# Designing a minibinder against a RidA family protein

A binder that covers charged and polar groups must replace the hydrogen bonds they make with water. That is the problem posed by this site on a RidA family protein from Actinomycetes, where arginines, glutamates and serines lie among tyrosines, an exposed strand and a loop rich in glycine and proline. All structures and binding effects described here come from computation, not experiment.

Target sequence: MERQIVRTASRYEVSESFVRALAIDDLILVSNTSGRDYDKQEMSSTVEGQTNQALDNISRSLEALGSSLEDVVRRVVTIPDPANAVEVMRIVGERFTNANATNTVICSPLGGPEYHVEIEVTAYRGIRDADTTTVQI

Starting binder, 91 residues: NTLYEALLASLSPEALEAHRKIRAAIAKYEPAEYVVSFDDDEEEDENGKKIYKVKARIRNAETDEKEEIFGEDVLLSESDVNALFKMFGGV

A model of the two together, with the target as the first chain:
């Protein structure tokens, strides 16, 4: 059994004692992720900008572990303003094409009024290549 | 009692004033798309305790025009910086 850890320069990983992502063998957990652009140290004021950036941040963490968004098996999407849910979930749907992930949407406050979304994912490295059986009900 | 309200209540007077200045800057930019960014430098006070010199900028995302939000140096404790940055998209 092997454990891999992804860390960033985030001050909160130290102060709140968490890691950006954790792999236990092929099971990958990614911490709840905002739409902050780590390279520019900025967060877009728009729903679309934050949603895409949050997914880019998650993708970056998965890629560091040899995985990708297509390996995501579960996502939890937190949206403080329910009026934005349709737009957020449209973008999420487009970014997760063929990932076959399970989904939860939560409407709850985040760190402040500028936050439009945070996304948490679980991935299984290599699952995108697994044989898939679909049962229609 | 949101996380935002709890963070706000935790701020020292100096951090609360910094928060007010950031809110005022945002209000001037709306409805234009904007970006707020932060920078901080670690220093020590006279007792050897960590303090942080904080800068904040607001940028028009369409034109790339930028404005410094603080006209003077802002010196904050570590707990104030952590709270303030989280309110505006801390990582």
């Amino acid at each position: 059994m092997e454990r891999q850890i992804v860390r960033t320069a985030s001050r909160y990983e130290v102060s709140e004692s968490f890691v950006r992502a954790l792999a236990i063998d092929d099971l990958i957990l990614v911490s709840n992720t905002s739409g902050r652009d780590y390279d520019k140290q900025e967060m877009s004021s728009t729903v679309e900008g934050q949603t895409n950036q949050a997914l880019d941040n998650i993708s970056r963490s998965l890629e560091a572990l040899g995985s990708s968004l297509e390996d995501v098996v579960r996502r939890v999407v937190t949206i403080p303003d329910p009026a934005n849910a349709v737009e957020v979930m449209r973008i999420v749907g487009e970014r997760f094409t063929n990932a076959n992930a399970t989904n939860t949407v939560i409407c709850s406050p985040l760190g402040g009024p500028e936050y439009h979304v945070e996304i948490e994912v679980t991935a299984y490295r290599g699952i995108r290549d697994a044989d898939t059986t679909t049962v229609q009900i | 009692n949101t996380l935002y309200e709890a963070l706000l209540a935790s701020l020292s007077p100096e951090a609360l004033e910094a928060h007010r200045k950031i809110r005022a800057a945002i209000a001037k930019y709306e409805p234009a798309e904007y970006v707020v960014s932060f920078d901080d430098d670690e220093e020590e006070d006279e007792n050897g305790k960590k303090i942080y010199k904080v800068k904040a900028r607001i940028r028009n995302a369409e034109t790339d025009e930028k404005e410094e939000i603080f006209g003077e140096d802002v010196l904050l404790s570590e707990s104030d910086v952590n709270a303030l940055f989280k309110m505006f998209g801390g990582v």

Each trial alters the binder and is compared with the running best, the top-ranked design so far. Substitutions carry forward only when they improve on it.

## Trial 1: Phe85Ile and Gly89Asn

Phe85, in the binder's third helix, rests against target Arg11, while Gly89, in the tail, makes backbone hydrogen bonds with target Arg36 and Tyr115. The predicted binding outlook is positive, and both substitutions carry forward.

Ile85 keeps the Arg11 contact and also reaches target Gln41, while Asn89 lies against target Glu42. A compact hydrophobic side chain may fit better than the ring, but neither change is tested alone here.

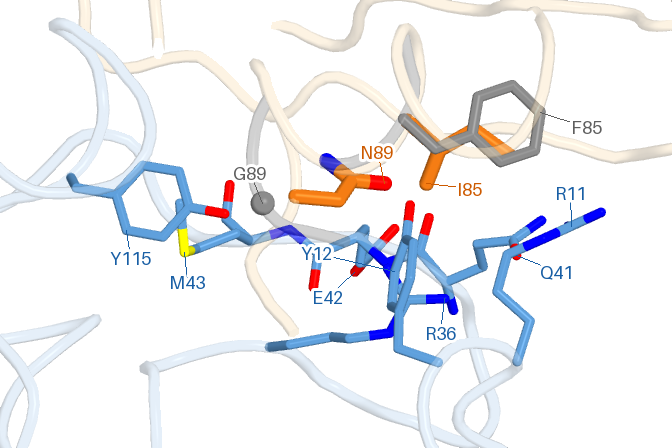
Phe85Ile and Gly89Asn near target Arg11, Arg36, Gln41, Glu42 and Tyr115, with old side chains gray, new ones orange and target residues blue. These views use one predicted model apiece and draw its polar contacts as dashes; a bond that most other predictions lack is treated as absent in the text.

## Trial 2: Val36Leu and Phe38Gly

Val36, on the binder's first strand, grazes target residues 41–43. Phe38, in the following loop, leans on target Gln41 and pairs backbones with it. Relative to the running best, the variant is predicted to bind better, so both substitutions stay.

Neither new residue holds a lasting contact. Binder Tyr34 releases target Ser45, which now hydrogen-bonds to binder Glu30, and binder Ile26 meets target Glu114. The gain may come from the strand settling into a different alignment.

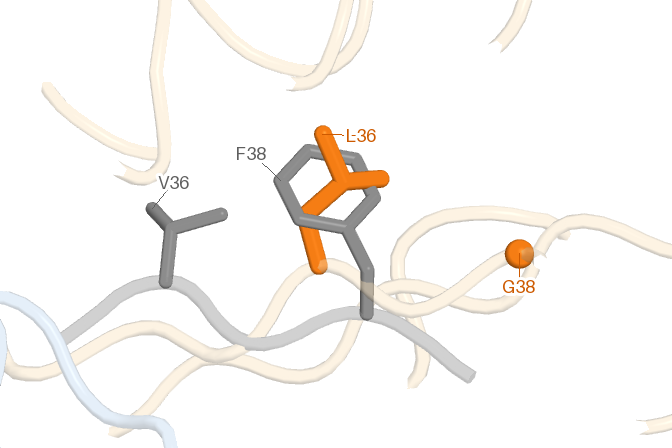
Val36Leu and Phe38Gly, with the old binder overlaid on the new pose and no target residue near enough to draw.

## Trial 3: Val35Asn and Leu36Glu

Val35 sits against target Gln41 and Glu42, while its strand neighbor Leu36 has no persistent partner. The variant shows far poorer predicted binding and is dropped.

It cannot be placed reliably on the target. Replacing two hydrophobic residues with polar ones may destabilize the strand, though their roles cannot be separated.

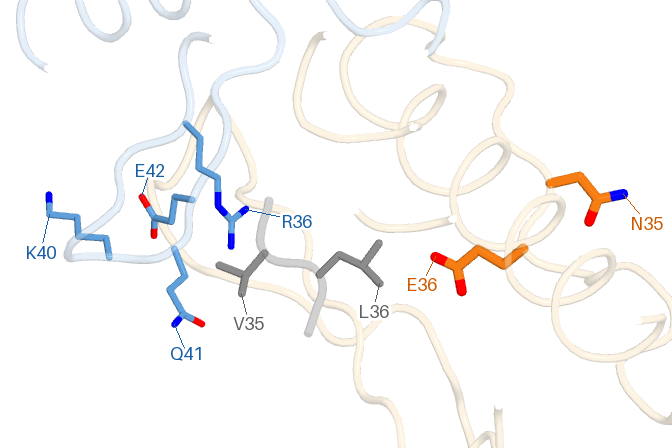
Val35Asn and Leu36Glu overlaid on the earlier design's pose, near target Arg36, Lys40, Gln41 and Glu42.

## Trial 4: Lys53Ala

Lys53, on the binder's third strand, has no regular contact with the target. The resulting binder is predicted to be looser than the running best, so lysine stays.

Ala53 makes no contact either, although binder Val91 trades target Tyr12 for Ser34. The contacts offer no clear explanation.

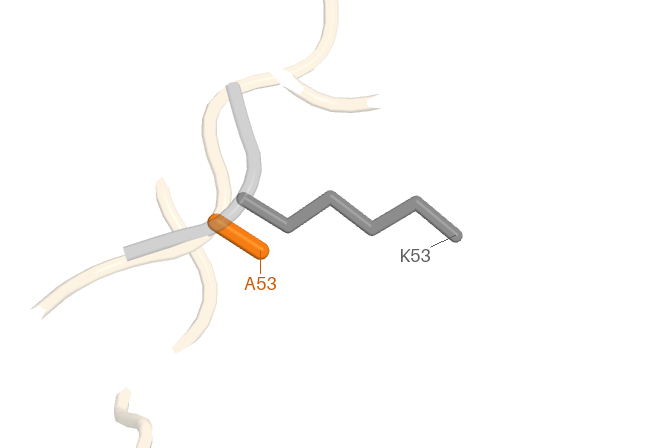
Lys53Ala, with no target residue near enough to draw.

## Trial 5: Lys86Arg

Lys86, in the third helix, lies along target Tyr12, forms a salt bridge with Glu16 and makes a backbone hydrogen bond with Tyr115. With arginine in its place, the binder is predicted to bind more loosely, and the change is discarded.

Arg86 keeps these interactions and adds a backbone bond with Tyr12, so the contacts do not explain the decline. Its broader charged group may simply fit less comfortably.

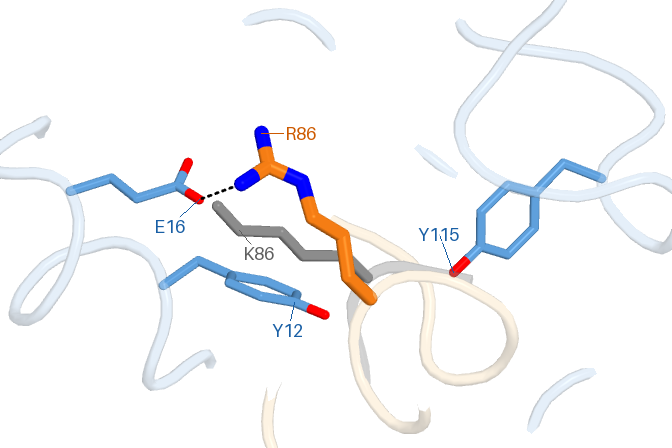
Lys86Arg beside target Tyr12, Glu16 and Tyr115.

## Trial 6: Ala32Phe and Glu33Ser

On the first strand, Ala32 pairs backbones with target Ser45, while Glu33 touches target Ser44 and sits near the like-charged Glu42. The predicted outlook is strongly negative, and neither substitution is kept.

Phe32 preserves the pairing and presses against Ser45, and Ser33 touches Glu42, but binder Glu30 loses its bond to Ser45. Added bulk at 32 or the loss of glutamate at 33 could be responsible.

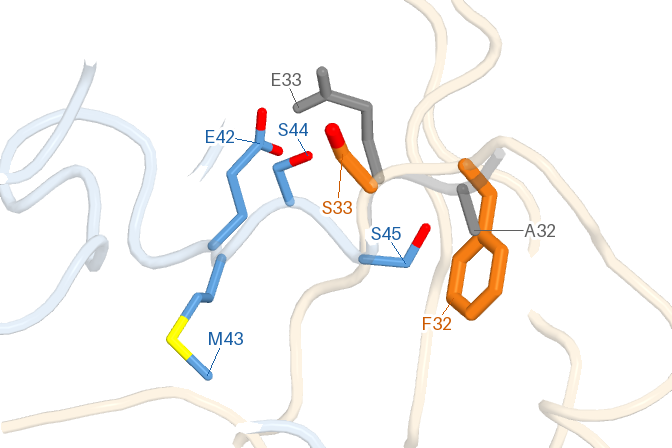
Ala32Phe and Glu33Ser along target Glu42, Met43, Ser44 and Ser45.

## Trial 7: Ala32Pro and Asn89Glu

Ala32 holds the backbone pairing with target Ser45, and Asn89 now makes a backbone hydrogen bond with target Tyr115. This variant is expected to bind far worse than the running best and is set aside.

No dependable complex emerges. Proline lacks the amide hydrogen used in strand pairing, and Glu89 could bring negative charge near target Glu118. Either might disrupt docking.

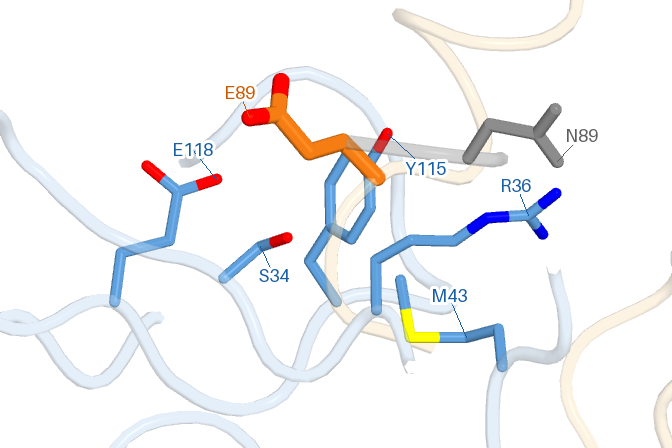
Asn89Glu overlaid on the earlier design's pose, near target Ser34, Arg36, Met43, Tyr115 and Glu118.

## Trial 8: Asn89Gly

This substitution replaces the tail asparagine, whose backbone bonds with target Tyr115, with the original glycine. The variant shows better predicted binding and becomes the running best.

Gly89 makes a backbone hydrogen bond with target Ser34. Binder Leu36 gains backbone bonds with target Arg36 and Gln41, although the salt bridge from binder Arg59 to target Glu42 disappears. Glycine's small size and flexibility may let tail and strand settle together. In hindsight, Ile85 is the likelier source of the gain in trial 1, though the background has since changed.

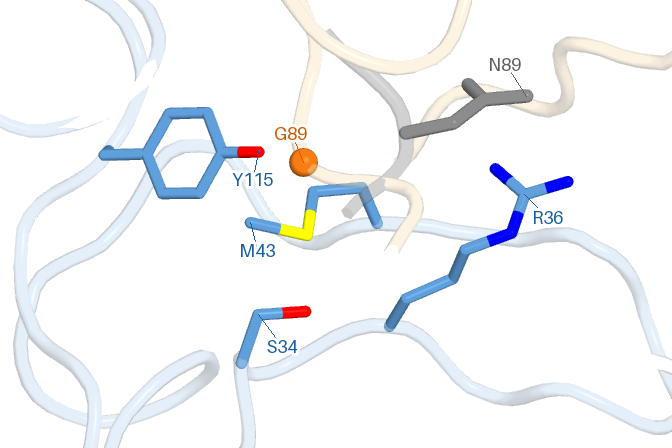
Asn89Gly among target Ser34, Arg36, Met43 and Tyr115.

## Trial 9: Ala32Arg

Ala32 still pairs with target Ser45 through its backbone. With arginine here, the binder is computed to be much looser than the running best, so alanine stays.

Arg32 finds no stable partner. Ser45 pairs with binder Tyr34 again, as in the starting design, and loses its bond to binder Glu30. A large side chain at 32 appears to disfavor the newer alignment, which shows how a side chain can matter even where the contact runs through the backbone.

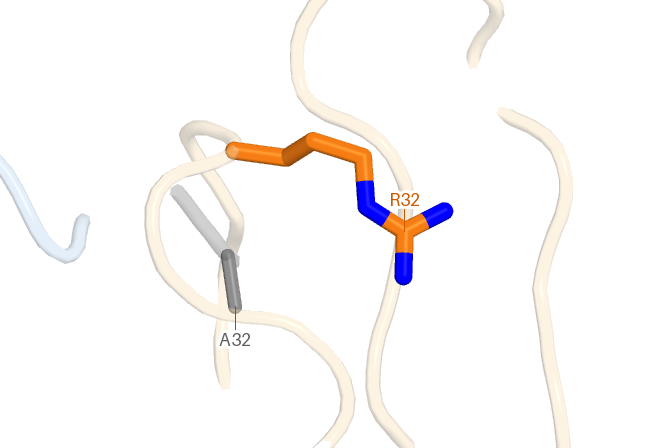
Ala32Arg, with the old binder overlaid on the new pose and no target residue near enough to draw.

## Trial 10: Leu3Phe and Glu68Pro

Leu3, in the first helix, rests on target Gly111, while Glu68, on the fourth strand, has no steady partner on the target. With both substitutions in place, the binder is expected to bind more loosely, and neither is retained.

Phe3 still meets Gly111, Pro68 makes no contact, and target Pro109 passes from binder Thr2 to Asn1. These small shifts explain little, though proline may disturb the binder's own sheet.

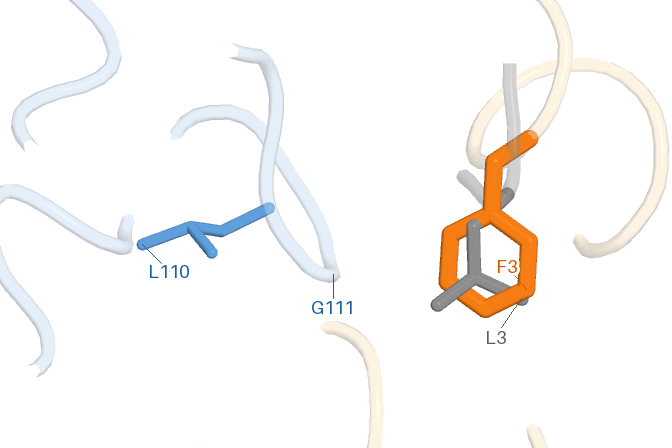
Leu3Phe beside target Leu110 and Gly111.

## Trial 11: Glu33Ala

Glu33 now lies against target Glu42, placing negative charges close together. The predicted outlook for alanine is strongly negative, and glutamate stays.

Ala33 only brushes target residues 42–45. Binder Leu3, Arg23 and Glu30 lose their contacts with target Gly111, Pro113 and Ser45, respectively. Glutamate may help position the whole binder, outweighing any repulsion, although the contacts do not reveal how.

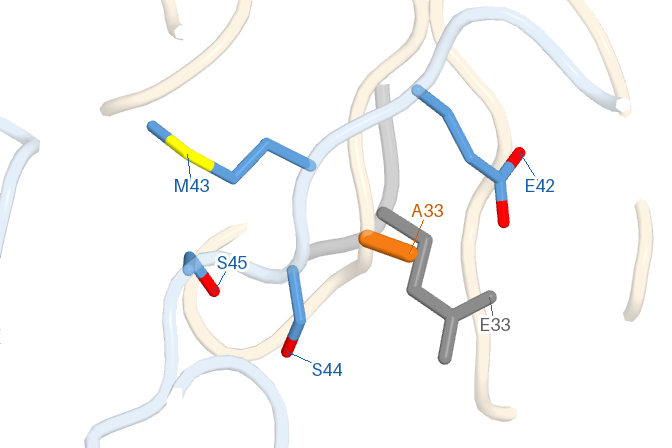
Glu33Ala along target Glu42, Met43, Ser44 and Ser45.

## Trial 12: Glu33Asn and Leu36Lys

Glu33 touches target Glu42, and Leu36 makes backbone bonds with target Arg36 and Gln41. Relative to the running best, this variant is predicted to bind far worse and is rejected.

Asn33 moves to target Thr46, while Lys36 pairs with target Met43 and touches Glu114. Binder Tyr34 returns to target Ser45. The strand appears to have slipped, and either substitution could contribute.

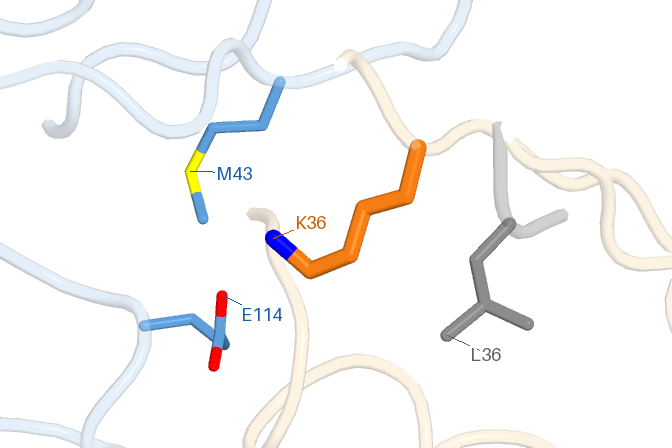
Leu36Lys near target Met43 and Glu114, with the old binder overlaid on the new pose.

## Trial 13: Gly38Leu and Lys86Arg

Gly38 only skims target Arg11, while Lys86 engages target Tyr12, Glu16 and Tyr115. The variant shows poorer predicted binding and is not carried forward.

Leu38 likewise skims Arg11. Arg86 keeps the salt bridge and backbone bonds but no longer lies along Tyr12, and binder Leu36 loses its backbone bonds to the target. Because Lys86Arg was unfavorable alone, this says little about leucine at 38.

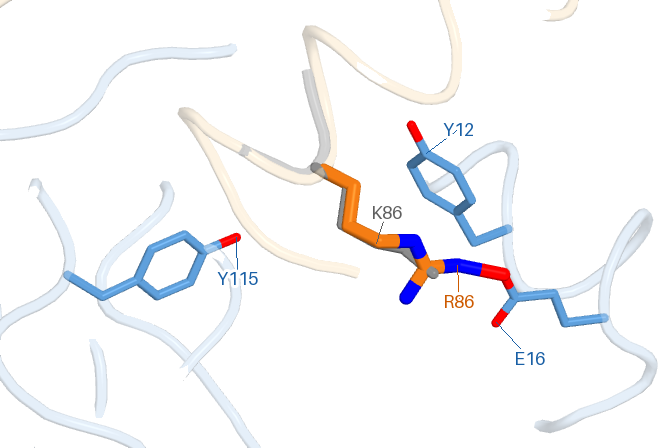
Lys86Arg with target Tyr12, Glu16 and Tyr115.

## Trial 14: Glu33Pro and Lys86Arg

Glu33 sits against target Glu42, and Lys86 spans target Tyr12, Glu16 and Tyr115. This binder is expected to be far looser than the running best, so both changes are dropped.

Pro33 makes only glancing contact with target Ser45 and Thr46, and Ser45 again pairs with binder Tyr34. Arg86 loses Tyr12 altogether. The decline exceeds that of Lys86Arg alone in an earlier background, suggesting an added cost from proline in the strand.

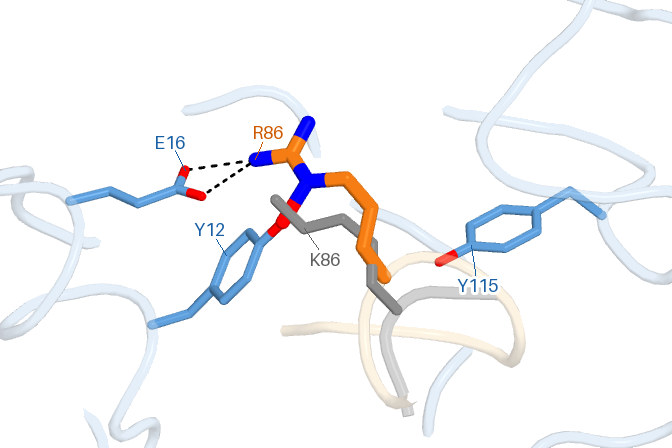
Lys86Arg near target Tyr12, Glu16 and Tyr115.

## Trial 15: Met87Ile and Val91Asn

Met87, in the third helix, lightly touches target Gly111, Gly112 and Tyr115. The terminal Val91 makes backbone hydrogen bonds with target Ser10, Arg20 and Tyr38. Once both are replaced, the binder is predicted to bind much more loosely, and the running best stands.

Ile87 keeps the same light contacts, but Asn91 loses valine's hydrogen bonds and merely grazes target Ser10 and Arg36. A hydrophobic side chain may help seat the terminus, although Ile87 could share the blame.

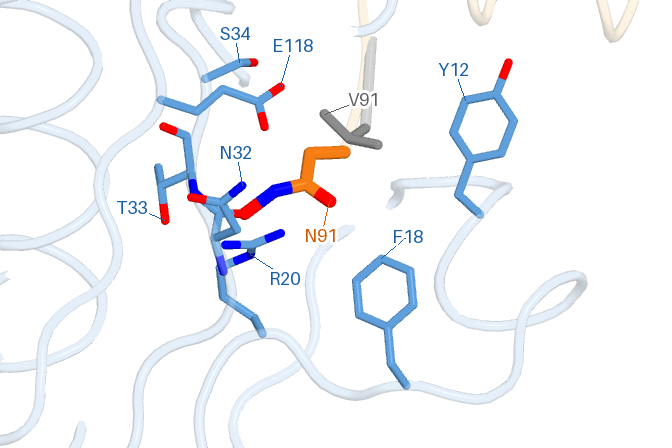
Val91Asn among target Tyr12, Phe18, Arg20, Ser34 and Glu118.

## Trial 16: Leu3Gln and Glu33Arg

Leu3 covers target Gly111, and Glu33 adjoins target Glu42. The predicted outlook is strongly negative, and neither substitution is adopted.

The variant has no reliable docked position. Arginine might seem a natural partner for Glu42, yet every variant lacking Glu33 has fared much worse. Glutamine may also weaken the hydrophobic contact at position 3.

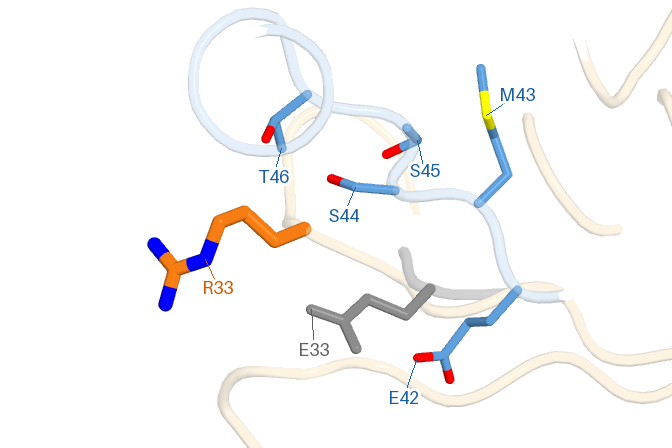
Glu33Arg overlaid on the earlier design's pose, along target Glu42, Met43, Ser44, Ser45 and Thr46.

## What this target wants from a binder

The best design comes from trial 8 and differs from the start by Val36Leu, Phe38Gly and Phe85Ile. Its predicted binding is far better, and its interface is modelled with confidence.

Final sequence: NTLYEALLASLSPEALEAHRKIRAAIAKYEPAEYVLSGDDDEEEDENGKKIYKVKARIRNAETDEKEEIFGEDVLLSESDVNALIKMFGGV

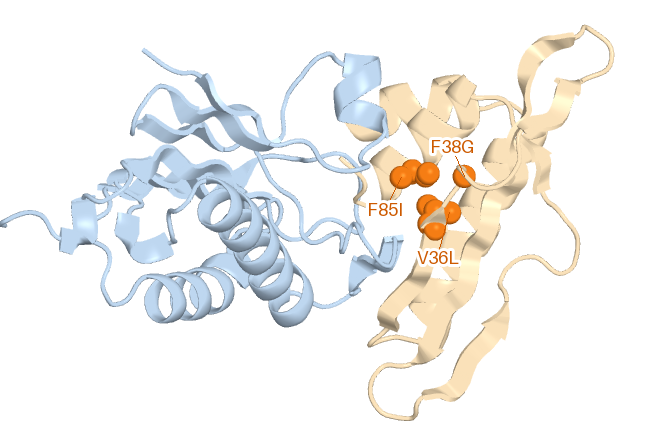
The final complex, with the target pale blue, the binder pale orange and side chains that differ from the start as orange spheres.

The predictions favor a binder strand that pairs Ala32, Tyr34 and Leu36 with target Ser45, Met43 and Gln41, respectively, supported by binder Glu30 bonding to Ser45. They favor a small side chain at 32 and glutamate at 33. Hydrophobic residues at 35 and 36 and glycine at 38 also appear suitable, though these were tested only in combination.

In the third helix and tail, the favored arrangement has Ile85 against target Tyr12, Lys86 reaching target Glu16, a flexible Gly89 and probably a hydrophobic residue at 91. Binder Leu3 and Tyr4 cover the target loop around Gly111, while binder Arg23 and Asp39 form salt bridges with target Glu114 and Arg11. Of these four, only Leu3 was varied.

The predictions argue against bulk at 32, replacing Glu33, arginine at 86, alanine at 53 and, less certainly, proline in the strands. Above all, they favor preserving the strand's alignment over correcting an apparent local charge clash.